# Mutational analysis of a minibinder against a gliding motility regulatory protein

A surface that places leucines beside lysine and arginine poses a chemical problem: a binder must cover nonpolar side chains while leaving nearby charges and backbone groups paired or solvated. The gliding motility regulatory protein of *Aquisphaera giovannonii* presents such a site, built from helices and loops.

Target sequence: MRRALEEEPMMPVQIRPGQAEVHPPLRILLADDNKLLRASIRALLRGLGHSVEAVSNGREAVESAAREEFDVVLLDVQMPEMGGLEAARALRRQAGGHRPRIVGLSAEGVEHGAYSVAGMDAFLVKPIRLADLIGITARRISPP

Starting 63-residue minibinder: PPPPSDFTIELEVDDDDPDVLYIRVEGNGGIHWREPSTSDPRIARIFDDVVREVRRAFREMQQ

Predicted structure:
């Protein structure tokens, strides 16, 4: 008796503040051309216990995901050469049986519909909070 | 006029929830740090690691 009335908003994932919880370590790919933000997010995720590979553009992200499986891929939307939407499309074309959760990182005011069409599962709006990172690593979309 | 800097990195602890730590990156500011008010050693260690890594990255950009 799930009716459509029980639908949660189909908006970008809004991470509610909550308790930090210990989870099994995840393999995370982070792509962002901003070196300071990339270092910040990587340090936060490593502090939460995860393994993080960080790259500076969408092409490197696609190449890295072709070499190994990731549980979560964080893609900055605006990167030179290959942006996050283009990278997400490329990741979706890699037929390998494993489907990482793809999360976009966007500045305010970006059109939300383009993320879904590109195959992103969610997005976070900058500035990025620790609670946001906990939320996307704690809320897997399917059971193991 | 002082030389501009490309970024401001700000780490904030939420006033209502000490387990929430913000990272804000803003253009045309300097790097500044805001220590979390929490006594939770996991959050404090994460904050220290972030500050260290960001300072390292910033020094590399200036070379």

Every structure and binding outcome described here is computed rather than measured. Each mutant is made from the best design so far, called the current lead, and mutations always refer to the binder.

## p.Phe7Asn and p.Leu11Ile

These substitutions enhance predicted affinity for the target. Binder Leu11, on the first strand, has no stable contact, whereas Ile11 meets target Ser40 and Leu44 in a shifted pose. Loop residue 7 keeps target Leu36 but loses Asn34. The new packing may outweigh that loss, although neither mutation is tested alone. Both are carried forward.

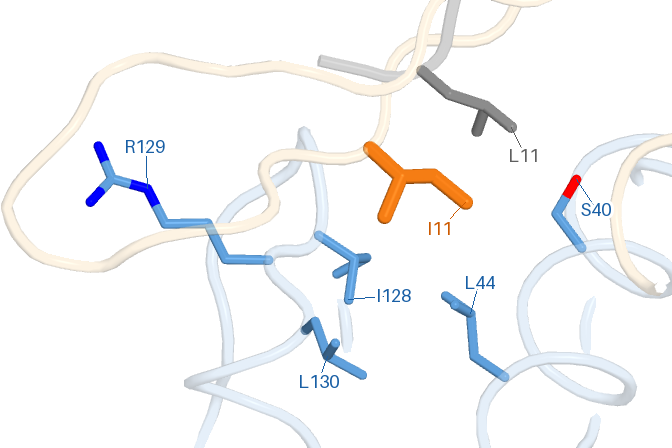
The p.Leu11Ile site with target Ser40, Leu44 and Ile128 to Leu130, with the old binder overlaid on the new pose (old side chain gray, new orange, target blue). Here and below, any dashes link polar atoms that lie close in one sampled model; the text goes by what most predictions agree on, which may be fewer bonds.

## p.Asp14Asn and p.Met61Lys

Consider p.Asp14Asn with p.Met61Lys. Relative to the current lead, predicted affinity is lowered. In the lead, binder Asp14 grazes target Arg129, and helical Met61 rests on target Lys35 and Leu36. The mutant cannot be placed reliably, so repulsion between the lysines is only a possible explanation.

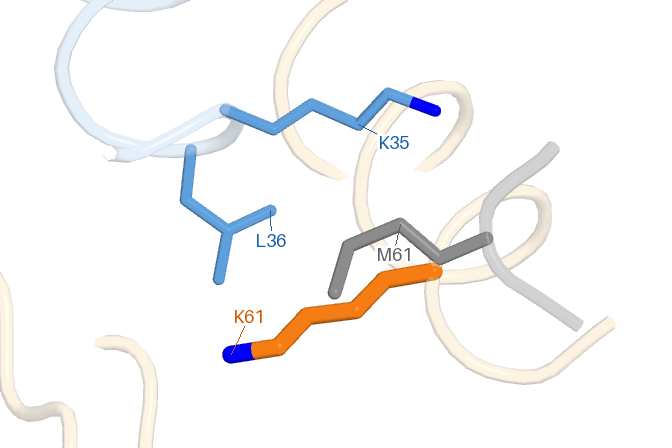
The p.Met61Lys site with target Lys35 and Leu36.

## p.Glu12Pro and p.Asp19Asn

With these mutations in place, the binder is predicted to outbind the current lead. Binder Pro12 gives up glutamate's salt bridge to target Arg129 and backbone hydrogen bond to Ile128, but lies against Pro127 and Arg129 and keeps the bond to Leu130. Position 19 remains without stable contact.

As the pose shifts, binder Ile11 leaves target Ser40, but the following loop engages. Its Val13 forms a backbone hydrogen bond with target Ala131, Asp14 rests on that alanine, and Asp15 takes up a salt bridge to target Arg129. Proline's restricted backbone may favor this arrangement. Both mutations join the lead.

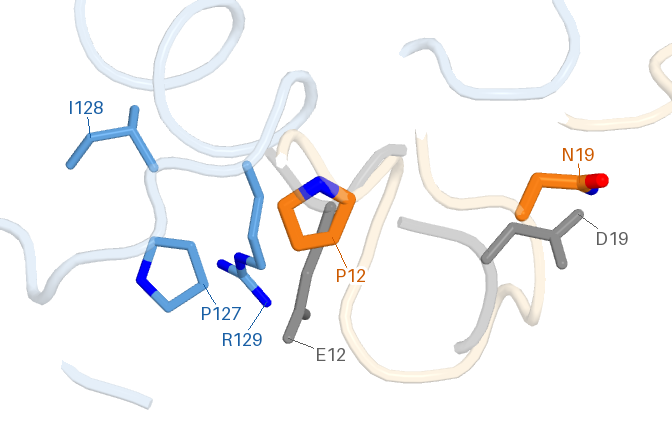
Overlay for p.Glu12Pro and p.Asp19Asn with target Pro127, Ile128 and Arg129.

## p.Val13Ala and p.Leu21Ile

These substitutions greatly reduce predicted affinity. Binder Ala13 loses the bond to target Ala131, and Ile21, on the second strand, only brushes target Leu130. The binder shifts, detaching Ile11 from target Leu44 and Pro12 from target Pro127 and Leu130. Valine's β-branching may help hold the backbone extended for pairing.

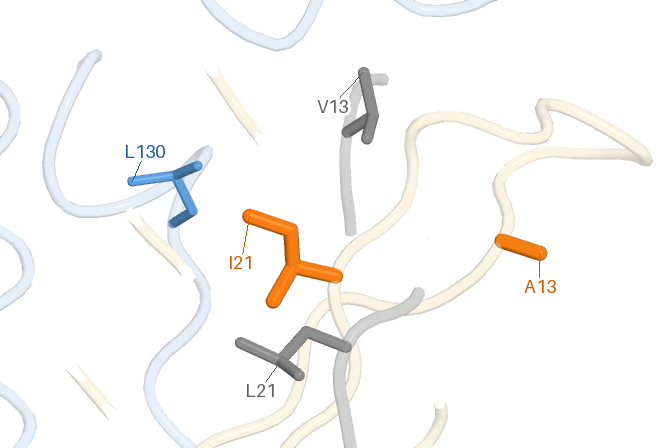
Overlay for p.Val13Ala and p.Leu21Ile with target Leu130.

## p.Val13Tyr and p.Val50Asn

Consider p.Val13Tyr with p.Val50Asn. Computed affinity falls below that of the current lead. Helical Asn50 hydrogen-bonds to target Ser40 and keeps Leu44 but loses Ala43. Binder Tyr13 loses the bond to target Ala131, and Asp15 its salt bridge. The new polar contacts apparently fail to compensate.

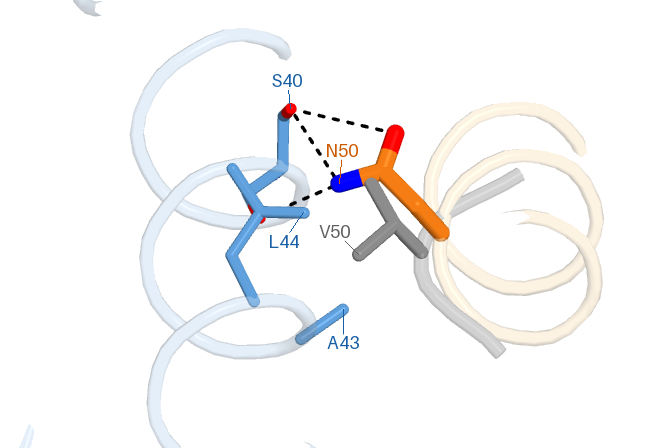
Overlay for p.Val50Asn with target Ser40, Ala43 and Leu44.

## p.Asp40Val and p.Phe58Leu

With this pair in place, the binder is expected to underperform the current lead by far. Loop position 40 has no stable contact either way, and helical Leu58 still meets target Leu36. However, binder Val13 and Asp14 leave target Ala131, suggesting an indirect effect through the altered pose.

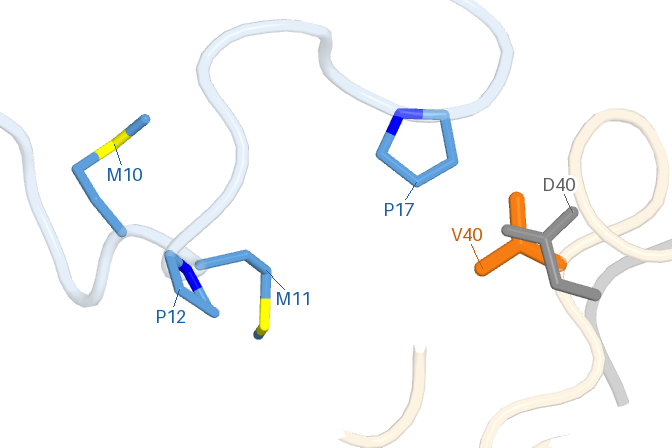
The p.Asp40Val site with target Met10, Met11, Pro12 and Pro17.

## p.Pro12Glu and p.Phe58Ser

These substitutions sharply reduce modelled affinity. The restored Glu12 finds no stable partner, and small, polar Ser58 scarcely reaches target Leu36. Binder residues 13 to 15 lose their hold on target Ala131 and Arg129, so both regions may contribute to the decline.

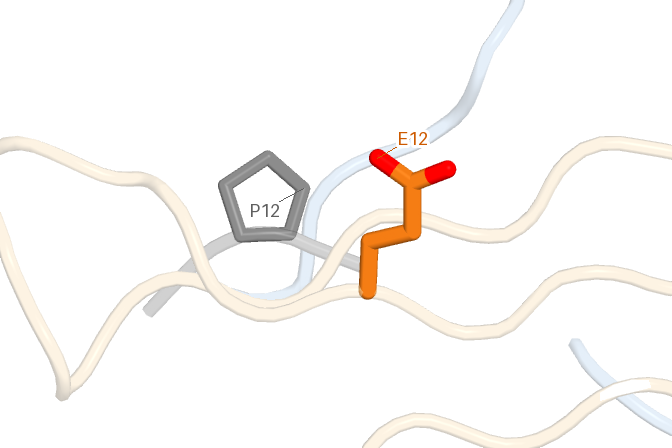
Overlay for p.Pro12Glu, with no target residue near enough to draw.

## p.Ile11Val and p.Asp14Asn

Consider p.Ile11Val with p.Asp14Asn. Predicted affinity is lower than the current lead's. The shorter Val11 leaves target Leu44, and neutral Asn14 loses the salt bridge that aspartate makes with target Arg129 in this comparison. Backbone bonds to target Leu130 and Ala131 also disappear, so reach and charge may both help seat this segment.

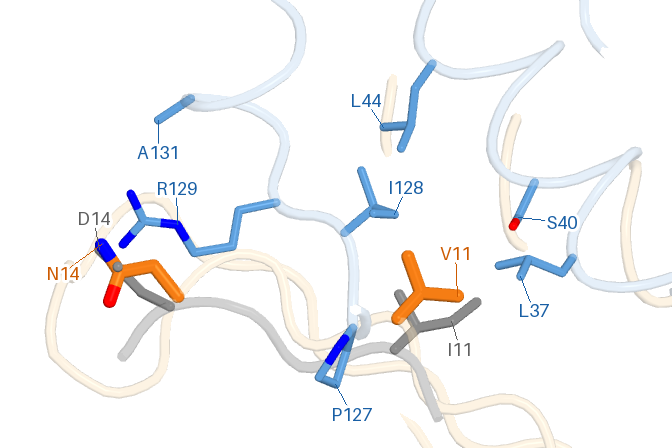
The p.Ile11Val and p.Asp14Asn sites with target residues including Leu44, Arg129 and Ala131.

## p.Ile9Val and p.Leu21Ile

With these mutations, the modelled binder appears to underperform the current lead. Val9, on the first strand, retains target Leu36 and Leu37, and position 21 has no lasting contact. The binder loop nevertheless loses target Ala131 and its Asp14 salt bridge, which the local contacts do not explain.

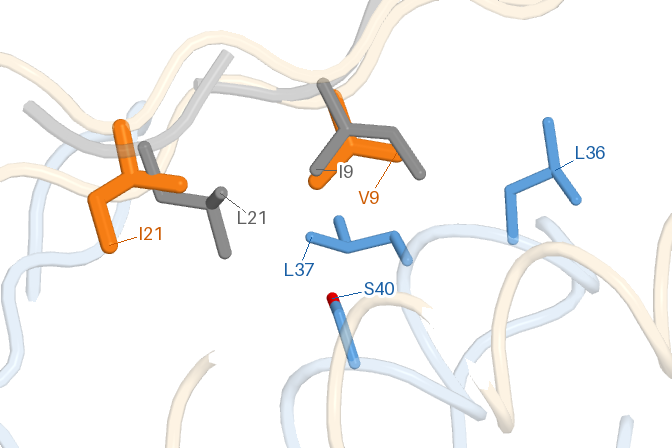
The p.Ile9Val and p.Leu21Ile sites with target Leu36, Leu37 and Ser40.

## p.Val13Pro and p.Glu60Arg

These substitutions greatly reduce predicted affinity, and no reliable pose emerges. Proline lacks an amide hydrogen and could disrupt pairing with target Ala131. On the helix, Arg60 replaces a salt-bridge partner of target Lys35 with a like charge. Either could be responsible.

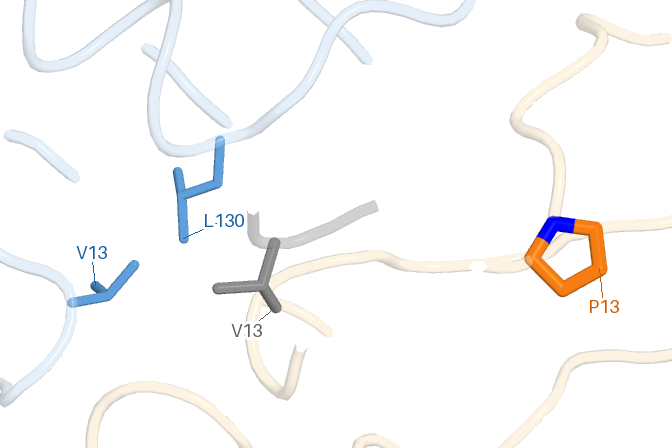
The p.Val13Pro mutant laid onto the earlier pose, with target Val13 and Leu130.

## p.Glu10Met and p.Val13Ala

Consider p.Glu10Met with p.Val13Ala. Relative to the current lead, expected affinity is lowered. Strand position 10 only skims target Pro127 and Ile128 in either form. Binder Ala13 again loses target Ala131, as does Asp14, consistent with valine supporting the loop.

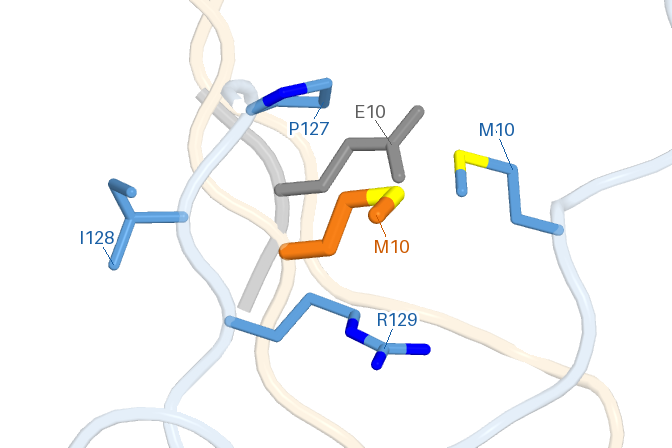
Overlay for p.Glu10Met with target Met10 and Pro127 to Arg129.

## p.Glu10Pro and p.Arg42Gln

With both in place, the binder is predicted to fall far short of the current lead. Binder Pro10 now sits against target Pro127, and helical Gln42 gains a faint contact with target Gly47. The repositioned loop, however, loses target Ala131 and its Asp14 salt bridge, perhaps because proline distorts the preceding strand.

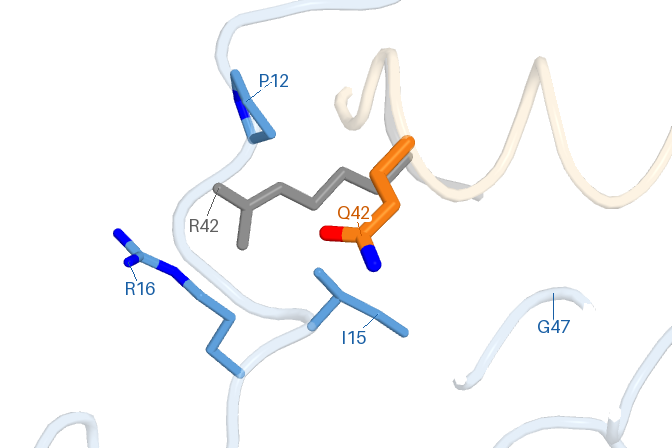
Overlay for p.Arg42Gln with target Pro12, Ile15, Arg16 and Gly47.

## p.Asp16Asn and p.Trp33Thr

These substitutions enhance computed affinity. Neither loop position 16 nor position 33, on the third strand, makes stable target contact before or after, so the contacts offer no explanation. Both mutations are carried forward.

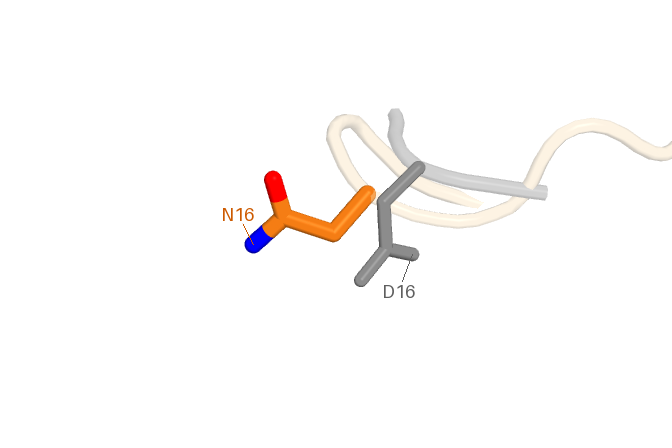
The p.Asp16Asn site, with no target residue near enough to draw.

## p.Arg42Asp and p.Val50Tyr

Consider p.Arg42Asp with p.Val50Tyr. Predicted affinity drops far below the current lead's. In this lead, binder Arg42 touches target Ile15, and Val50 fits against target Ser40, Ala43 and Leu44. The mutant has no dependable pose; tyrosine may be too bulky, and aspartate too short.

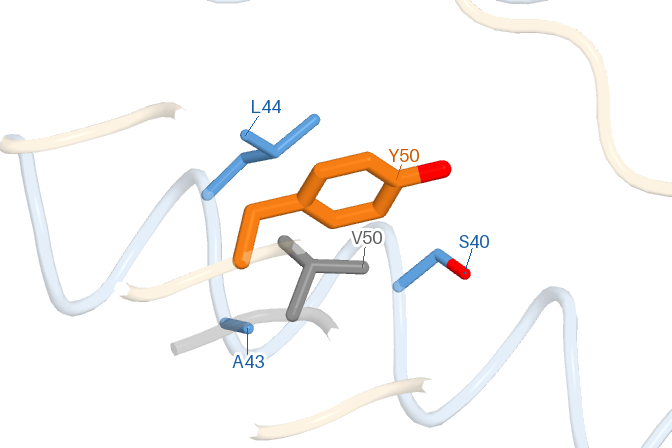
The p.Val50Tyr site with target Ser40, Ala43 and Leu44.

## p.Ile9Val and p.Asp15Pro

With this pair, the binder is expected to underperform the current lead severely. Binder Val9 loses target Leu37, Pro15 loses the salt bridge to target Arg129, and the loop releases target Ala131. Binder Phe47 gains target Leu130 and Glu60 gains a salt bridge to target Lys35, apparently without making up the loss.

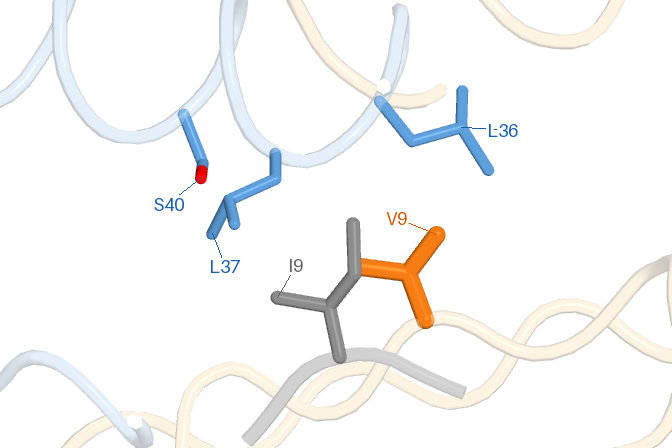
The p.Ile9Val site with target Leu36, Leu37 and Ser40.

## p.Ile11Thr and p.Glu53Gln

These substitutions strongly reduce predicted affinity. Helical Gln53 preserves contact with target Ala43, but Thr11 leaves target Leu44, and backbone bonds to target Leu130 and Ala131 are lost. Threonine and valine are both β-branched, so isoleucine's greater nonpolar bulk probably matters here.

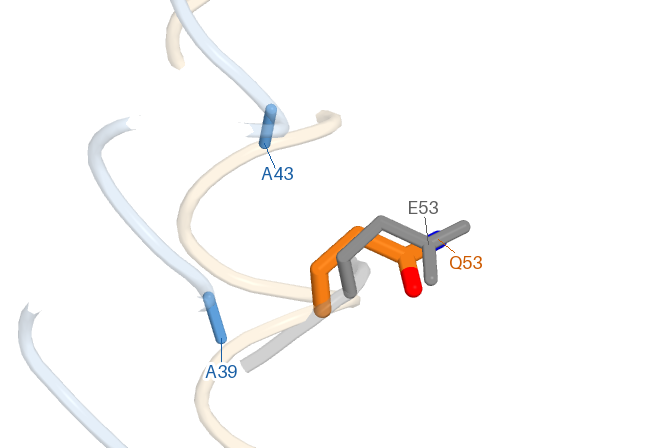
Overlay for p.Glu53Gln with target Ala39 and Ala43.

## p.Ile9Val and p.Glu26Thr

Consider p.Ile9Val with p.Glu26Thr. Modelled affinity is much lower than the current lead's. Binder Val9 loses target Leu37 and Asp14 loses target Ala131, while strand position 26 stays out of steady contact. Every Val9 mutant fares worse, suggesting a preference for isoleucine, although each carries another mutation.

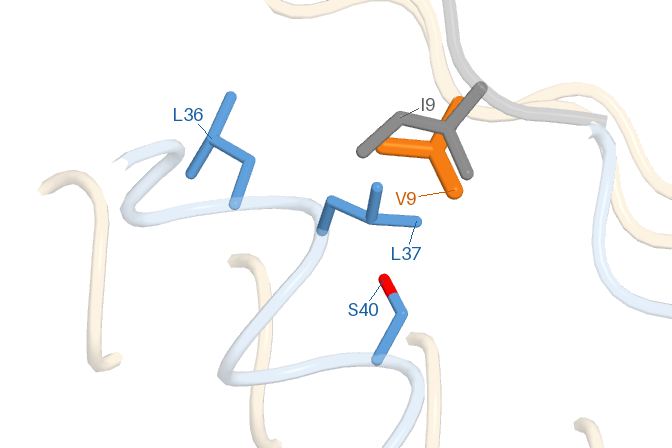
The p.Ile9Val site beside target Leu36, Leu37 and Ser40.

## p.Asp14Thr and p.Ile23Val

With these in place, the binder is predicted to trail the current lead by a wide margin. Binder Thr14 trades packing against target Ala131 for glancing contacts with Ile15, Arg129 and Ala131. Strand residue 23 loses its faint contact with target Ser40, and binder Pro12 leaves target Pro127. These modest changes only partly explain the decline.

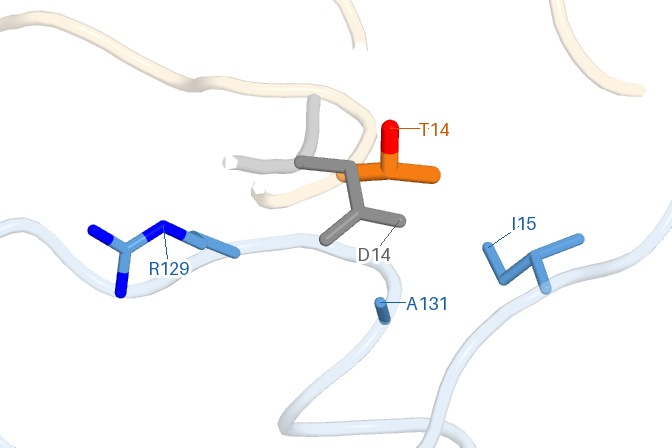
The p.Asp14Thr site with target Ile15, Arg129 and Ala131.

## The resulting design

The best design combines p.Phe7Asn, p.Leu11Ile, p.Glu12Pro, p.Asp16Asn, p.Asp19Asn and p.Trp33Thr. It is predicted to bind far better than the starting design, with a confidently modelled interface.

Final sequence: PPPPSDNTIEIPVDDNDPNVLYIRVEGNGGIHTREPSTSDPRIARIFDDVVREVRRAFREMQQ

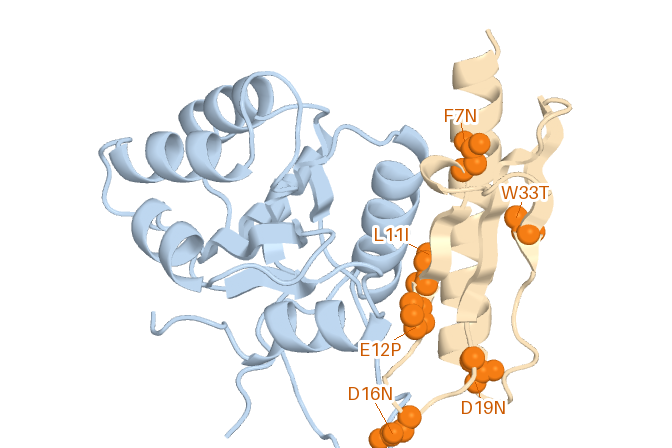
The final complex, with the target pale blue, the binder pale orange and mutated side chains as orange spheres.

The predictions favor nonpolar coverage of the target's helical surface from Leu36 to Gly47. The binder supplies it through strand residues Ile9 and Ile11 and helical Ile46, Phe47, Val50, Val54, Phe58 and Met61, while its Ile43 covers target Leu130. They also favor backbone pairing with target Leu130 and Ala131 through binder Pro12 and Val13, followed by aspartates at 14 and 15 near target Arg129.

Since all mutations come in pairs, individual preferences remain inferences. The predictions argue against shortening the binder's Ile9, Ile11 or Phe58, placing a bulky or polar residue at 50, or adding positive charge opposite target Lys35. Above all, they favor leaving binder residues 12 to 15 intact, because loss of contact with target Ala131 recurs among the mutants predicted to bind more weakly.